Nanobody variants against a bacterial DUF2251 domain-containing protein

The target is a bacterial DUF2251 domain-containing protein, with the sequence: MTTEENLGNDDESFLIGEFSPDGKWCVTFEDNCETGYLYIQHINEKGETGDIFDHLWIYNQIMPPIRACKEVFILWNDDSTRACLIVDQECWGIFDLKSRRKLNAPRKDNVILEISFEVWEKGLDEKDGEKMKSVNDLNSLN

The starting nanobody, numbered sequentially along its chain as the target is: DVQLVESGGGLVQPGGSLRLSCAASESIVRRNAMAWYRQGPGEQRELVAVIFIFGAKLYADSVKGRFTISRDNAKNMVYLLMSNLRPEDTAVYYCNRLHGGPWGQGTQVTVSS

Structure prediction before any mutation:
């Protein structure tokens, strides 16, 4: 006797976030039981989040649903220059603030082909992924 | 049987304001990150603003501080409030799911100096 639960988007939404070690950034992953996005926001000196700095489309749908995964978390490197989404020991997206690049894992149908940890360890260069948006912030980094 | 209908465009002087509206189905507006894009003459379509499922917002640098995206899930509407408009904001504006398609006809915004 098994009742099939309705996994509605609003009731089964998933949200996690993680501050960078230096406290200047927060990366957030959100899912509505269908589409998964990873985005990054700057944290001001008062600890307030700004508008989204940039984002990645992780998937349009996955099976099994994200709530069925054993581990979902955001990993930052020690010097607060890059972060990734980890799902069951696989890297599904990276923001690299040093190179200003971003990369999501390739996917085919409902299967994500993870980003290797070698890529994570080395960081993204000009050949990896896409440029992050925010040309105006380059002028304020000094 | 139209899925996305953009409206509210028009001719406006520099410094003026407009509010664009996007009517879409409940399943589109409520379940998705929603975005406004624009395309000027001879240009690629560019992302202008996004409102994510939990309400976080993203803006192109060129419109930050001047444009505001919002969503009304009860009415299945997405809005773009544009203020302090400039001639370079002249474009056809489109609403869609973030990374979605197909596209509607859009709504023309013209800012004449």
């Amino acid at each position: 006797m098994t009742t099939e639960e309705n996994l509605g988007n609003d009731d089964e939404s998933f949200l996690i976030g993680e501050f960078s070690p230096d406290g200047k950034w927060c990366v957030t992953f959100e899912d509505n039981c269908e589409t998964g996005y990873l985005y990054i926001q700057h944290i001001n000196e008062k600890g307030e989040t700004g508008d989204i700095f940039d984002h990645l489309w992780i998937y349009n749908q996955i099976m099994p649903p994200i709530r069925a995964c054993k581990e979902v978390f955001i990993l930052w490197n020690d010097d607060s220059t890059r972060a990734c989404l980890i799902v069951d020991q696989e890297c599904w997206g990276i923001f690299d603030l040093k190179s200003r690049r971003k990369l999501n894992a390739p996917r085919k149908d409902n299967v994500i082909l993870e980003i290797s940890f070698e890529v994570w360890e080395k960081g993204l260069d000009e050949k990896d992924g896409e440029k992050m948006k925010s040309v105006n912030d380059l002028n304020s980094l000094n | 049987d139209v899925q996305l209908v953009e409206s509210g465009g028009g001719l406006v002087q520099p410094g003026g304001s407009l509010r664009l509206s996007c009517a879409a189905s409940e399943s589109i507006v409520r379940r998705n990150a929603m975005a406004w894009y624009r395309q000027g003459p001879g240009e690629q379509r560019e992302l202008v603003a996004v409102i994510f499922i939990f309400g976080a917002k993203l803006y192109a640098d060129s419109v930050k501080g001047r444009f505001t995206i919002s969503r009304d899930n009860a009415k299945n509407m997405v809005y773009l409030l544009m203020s302090n408009l400039r001639p370079e904001d002249t474009a056809v504006y489109y609403c869609n799911r973030l990374h979605g398609g197909p596209w509607g006809q859009g709504t023309q915004v013209t800012v004449s100096s």

All structures and outcomes here come from computational prediction, and none has been measured.

1. The first mutation is Leu58→Ile, in CDR2 of the nanobody, where leucine lies against the target's Ile52, Asp54 and His55. The variant scores below the starting design, which remains the template. It cannot be placed on the target with confidence, so there are no new contacts to interpret. The two side chains are isomers, which suggests that shape is at issue: branching next to the backbone may fit this spot poorly.

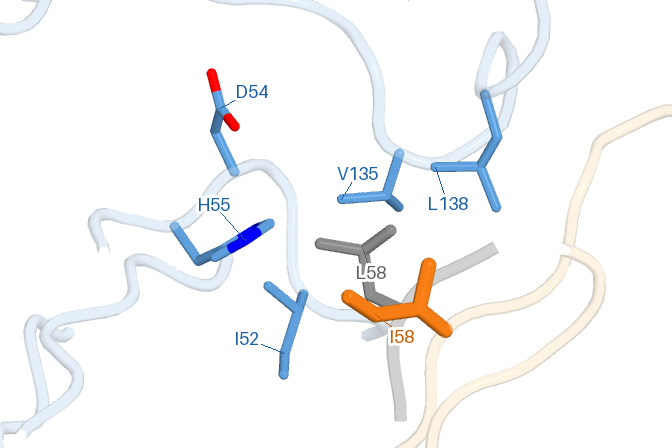
Leu58→Ile beside target Ile52, Asp54 and His55, with the old side chain in gray, the new one in orange and target residues in blue. The close-ups each come from a single predicted structure, whose polar contacts are dashed; the discussion ignores those that don't recur across predictions.

2. Next door in CDR2, Lys57→Gln replaces a residue that meets the target through a main-chain hydrogen bond to the backbone of Ile52. Predicted affinity is essentially unchanged, and the template keeps its lysine. Glutamine makes the same bond, so the positive charge appears dispensable.

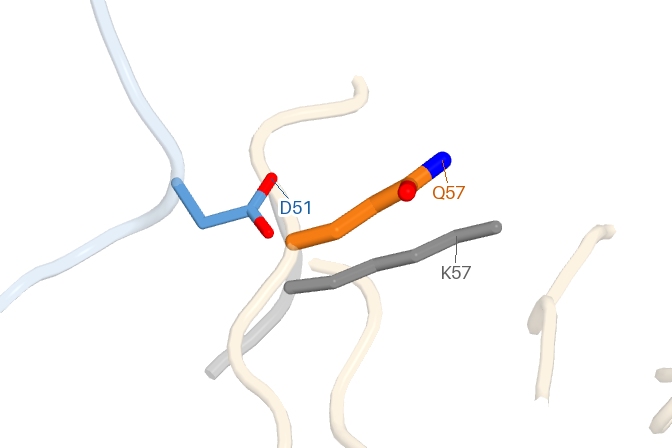
Lys57→Gln, shown with target Asp51.

3. Lys57→Gly removes the side chain from the same nanobody residue, whose main chain pairs with target Ile52. This variant is predicted to bind more weakly and is set aside. No reliable binding mode emerges. Glycine could in principle make the same hydrogen bond, but its flexibility may loosen the stretch of CDR2 that presents it.

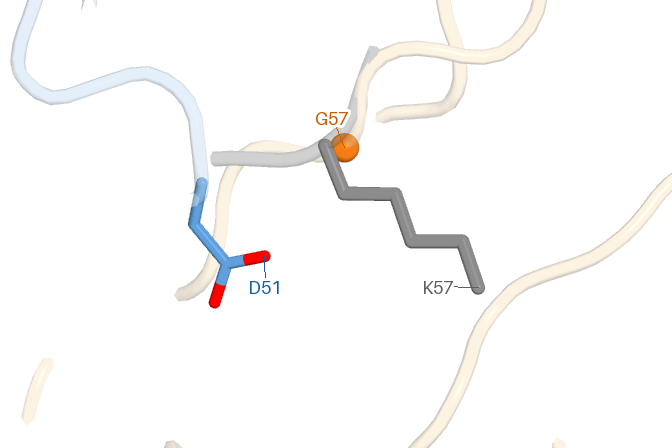
Lys57→Gly, shown with target Asp51.

4. Lys57→Arg retains the charge at this backbone link to target Ile52 and enlarges the group that carries it. The variant scores about level with the template, which stays as it is. The main-chain bond persists and arginine adds no contact. Taken together, the substitutions suggest that position 57 needs a well-ordered backbone more than any particular side chain.

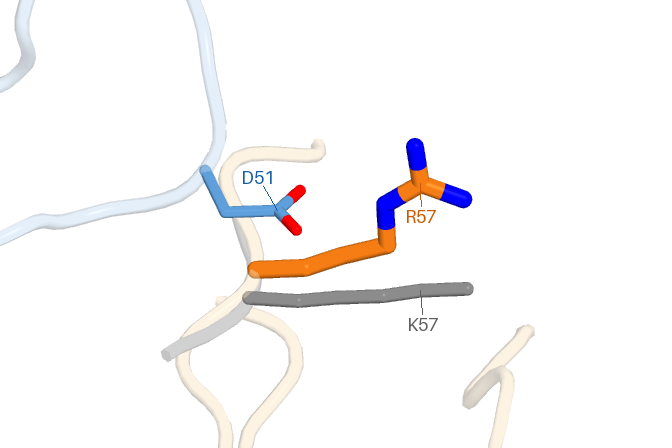
Lys57→Arg, shown with target Asp51.

5. In CDR1, Arg31→Tyr changes a residue whose backbone is hydrogen-bonded to the target's Asn32. Predicted affinity decreases sharply, and the mutation is dropped. The complex is too uncertain to read, and a backbone contact alone does not explain such sensitivity. Arginine's charge may suit this acidic target, or tyrosine may disturb the loop.

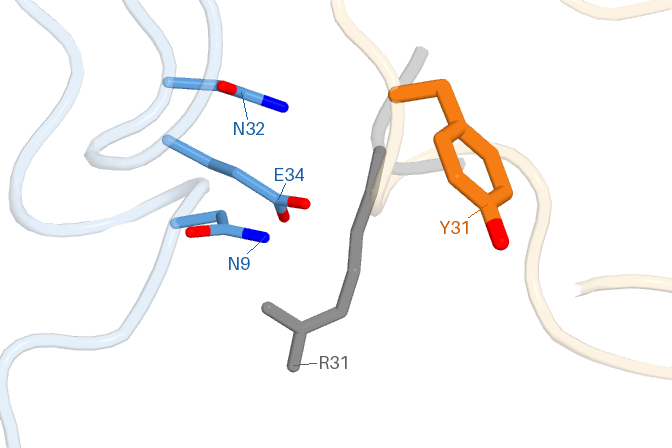
Arg31→Tyr, with the variant laid onto the template's pose near target Asn9, Asn32 and Glu34.

6. Leu58→Met puts an unbranched, flexible side chain where the nanobody's leucine touches target Ile52, Asp54 and His55. Predicted binding is much the same, so leucine stays. Methionine still rests on Ile52 and His55 but gives up Asp54. That contact seems to matter little, and methionine can probably adapt to the surface in a way isoleucine cannot.

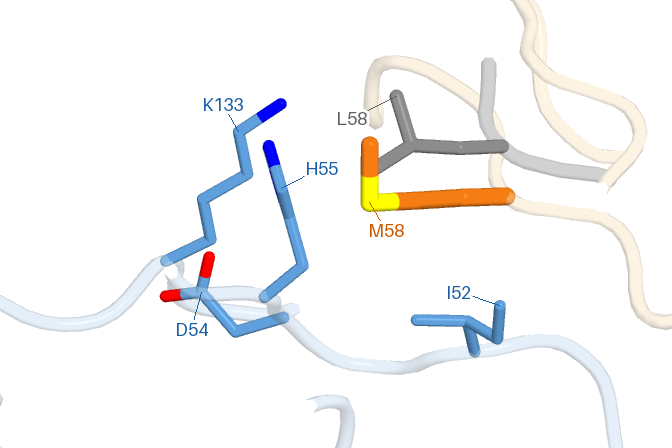
Leu58→Met among target Ile52, Asp54, His55 and Lys133.

7. Leu58→Phe brings an aromatic ring to the same patch of target Ile52, Asp54 and His55. The variant is predicted to bind much more tightly and becomes the template. Phenylalanine keeps Ile52 and His55, leaves Asp54, and reaches the target's Phe53 and Lys133. A broad, flat ring probably covers this surface more fully than the aliphatic side chains do. The interface adjusts elsewhere too: the nanobody's Asn32 gains a hydrogen bond to the target's Asn32, while its Ala33 loses touch with target Tyr37. In the framework, Lys64 forms a salt bridge with target Asp137, although Asp61 also comes close to that like charge. The gain belongs to the one mutation, but need not all arise at the ring.

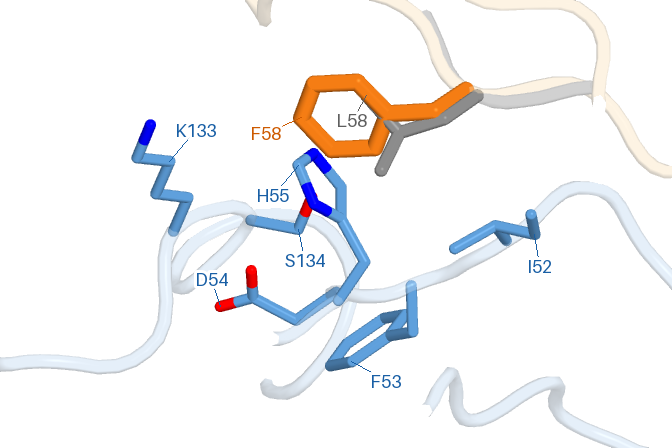
Leu58→Phe among target Ile52, Phe53, Asp54, His55 and Lys133.

8. With Phe58 in place, Ala56→Gly deletes a CDR2 methyl group that nestles against target Tyr39 and Ile52. The mutation is predicted to diminish binding and is not kept. The nanobody shifts on the target, and Gly56 makes a backbone hydrogen bond to Glu30 in place of the old packing. The methyl probably helps seat the loop, both by filling space and by restraining the backbone.

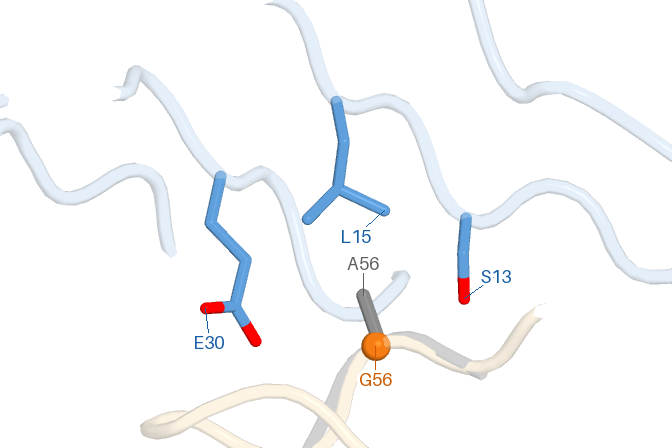
Ala56→Gly, with the template laid onto the new pose near target Ser13, Leu15 and Glu30.

9. Gly100→Glu adds an acidic side chain at a CDR3 position that has no consistent contact with the target. The variant scores below the template, so glycine is retained. The glutamate only grazes target Glu48, and the binding orientation changes. Nanobody Phe54 gains a backbone hydrogen bond to target Glu30, but Phe58 loses target Phe53, and both Asp61 and Lys64 part from target Asp137. Charge repulsion could be responsible, as could the loss of a loop conformation that glycine permits.

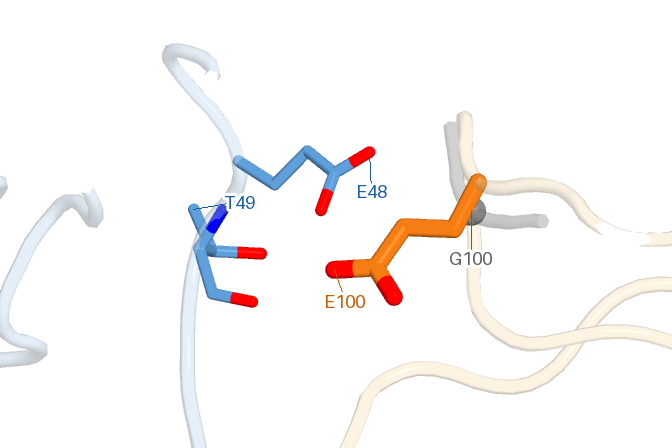
Gly100→Glu, with the template laid onto the new pose near target Glu48 and Thr49.

10. Phe52→Trp enlarges a CDR2 ring at the heart of the interface, surrounded by target Glu30, Tyr37, Tyr39, Ile52 and His55. Predicted affinity decreases steeply, and the template is unchanged. Tryptophan touches the same residues, and the only contact lost is the salt bridge from nanobody Lys64 to target Asp137. The contacts do not readily account for so large a drop, though the indole may be too bulky to sit comfortably.

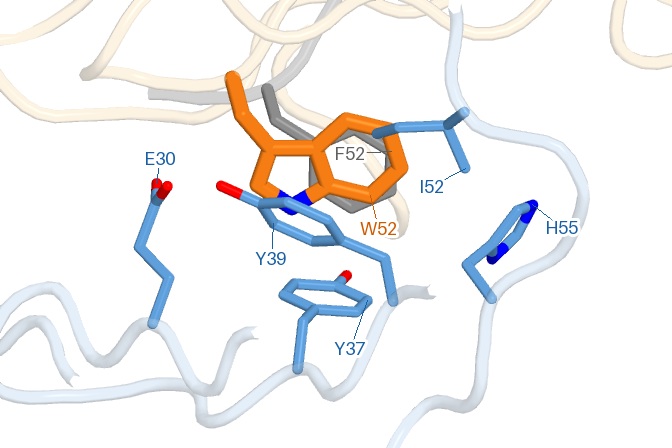
Phe52→Trp among target Glu30, Tyr37, Tyr39, Ile52 and His55.

11. Phe52→Ile puts a smaller, aliphatic residue where the ring meets target Glu30, Tyr37, Tyr39, Ile52 and His55. It scores far below the template and is discarded. The prediction settles on no dependable arrangement of the complex. Considering tryptophan as well, I infer that hydrophobicity is not enough, and that the site suits the size and flat shape of a phenyl ring.

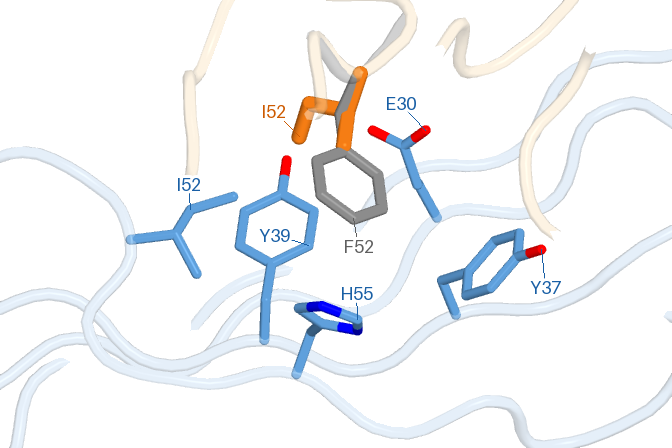
Phe52→Ile, with the variant laid onto the template's pose among target Glu30, Tyr37, Tyr39, Ile52 and His55.

12. Ile53→Leu moves the branch point of a CDR2 side chain that touches target Glu30 and Asn32, at a residue whose backbone also hydrogen-bonds to Glu30. This mutation is predicted to boost binding and joins Phe58 in the template. Leucine preserves the hydrogen bond and the contact with Asn32 but no longer leans on Glu30. No partner is gained, so the cause is not obvious. Leucine may ease crowding near the carboxylate or let the loop relax.

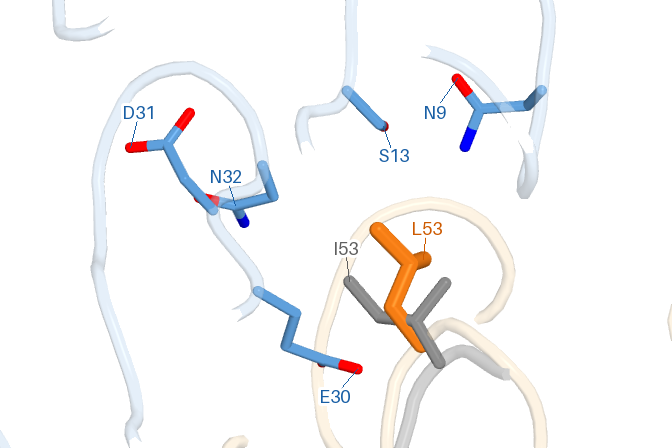
Ile53→Leu near target Glu30, Asp31 and Asn32.

13. Asn32→Arg, in the nanobody's CDR1, replaces the asparagine that is hydrogen-bonded to the target's own Asn32. The variant is predicted to bind far more weakly, and asparagine stays. Arginine forms a salt bridge with target Glu34 but loses the original bond. The new ion pair evidently does not compensate, perhaps because a long, charged side chain fits poorly where a compact amide sat.

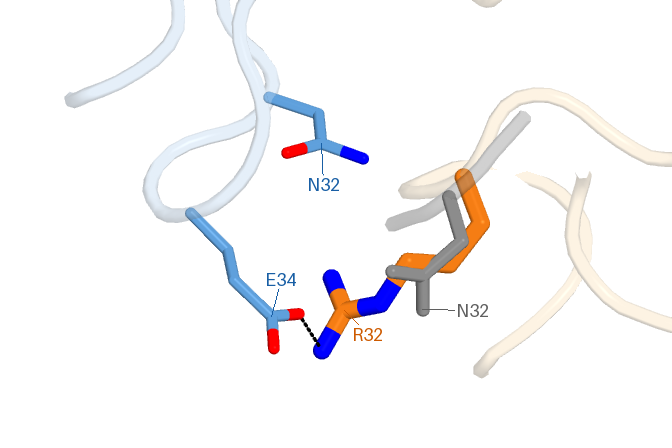
Nanobody Asn32→Arg beside target Asn32 and Glu34.

14. In CDR3, Leu98→Gly strips the side chain from a residue that both lies against target Tyr37 and makes a backbone hydrogen bond to it. Predicted affinity decreases greatly, leaving the template as it was. Glycine only brushes Tyr37, the hydrogen bond disappears, and the nanobody's neighboring His99 stops packing against that ring. Nanobody Ala33 regains contact with Tyr37, which is apparently no substitute. Leucine probably both covers the tyrosine and holds CDR3 in position.

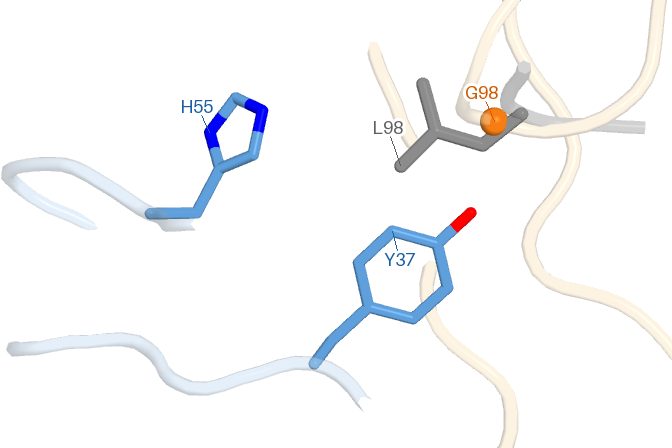
Leu98→Gly beside target Tyr37 and His55.

15. Leu98→Val offers a shorter, β-branched side chain at the same packing and hydrogen-bonding contact with target Tyr37. It too scores far below the template and is not adopted. Valine keeps both interactions, but nanobody His99 loses its hydrogen bond to Tyr37, while Leu53 picks up contact with target Glu30. Both substitutions at position 98 disturb His99, suggesting that leucine's reach and shape help present its neighbor to the target.

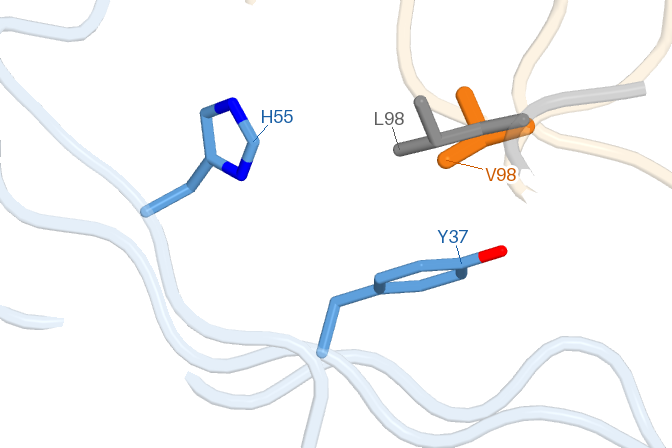
Leu98→Val beside target Tyr37 and His55.

The best design carries Leu58→Phe and Ile53→Leu. It scores far above the starting nanobody, and its interface is predicted with moderate confidence. Its sequence is: DVQLVESGGGLVQPGGSLRLSCAASESIVRRNAMAWYRQGPGEQRELVAVIFLFGAKFYADSVKGRFTISRDNAKNMVYLLMSNLRPEDTAVYYCNRLHGGPWGQGTQVTVSS

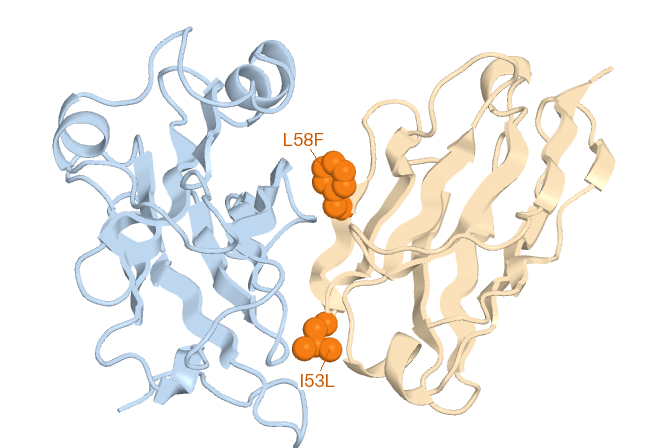
The whole final complex, with the target in pale blue, the nanobody in pale orange and the side chains that differ from the start as orange spheres.

For this target, the predictions favor a closely fitted, largely hydrophobic CDR2 laid across the surface formed by target Glu30, Tyr37, Tyr39, Ile52 and His55. They prefer phenylalanine at binder position 52 in the center, and another at 58 against target Ile52, Phe53 and His55. Leucine suits position 53, and alanine supplies a useful methyl at 56. Position 57 contributes a backbone hydrogen bond and accepts lysine, glutamine or arginine. Binder Phe54 also lies against target Leu7, Gly8, Ser13, Leu15 and Glu30, but was never varied. On the flanks, the predictions favor binder Arg31 and Asn32 facing the target's Asn32, and Leu98 with His99 engaging its Tyr37.

They disfavor glycine at binder positions 56, 57 and 98, tryptophan at 52, tyrosine at 31, arginine at 32 and glutamate at 100. Every β-branched residue compared, at 52, 53, 58 and 98, fares worse than the preferred side chain there. Across these variants, side-chain shape appears to be a better guide to predicted affinity than added charge.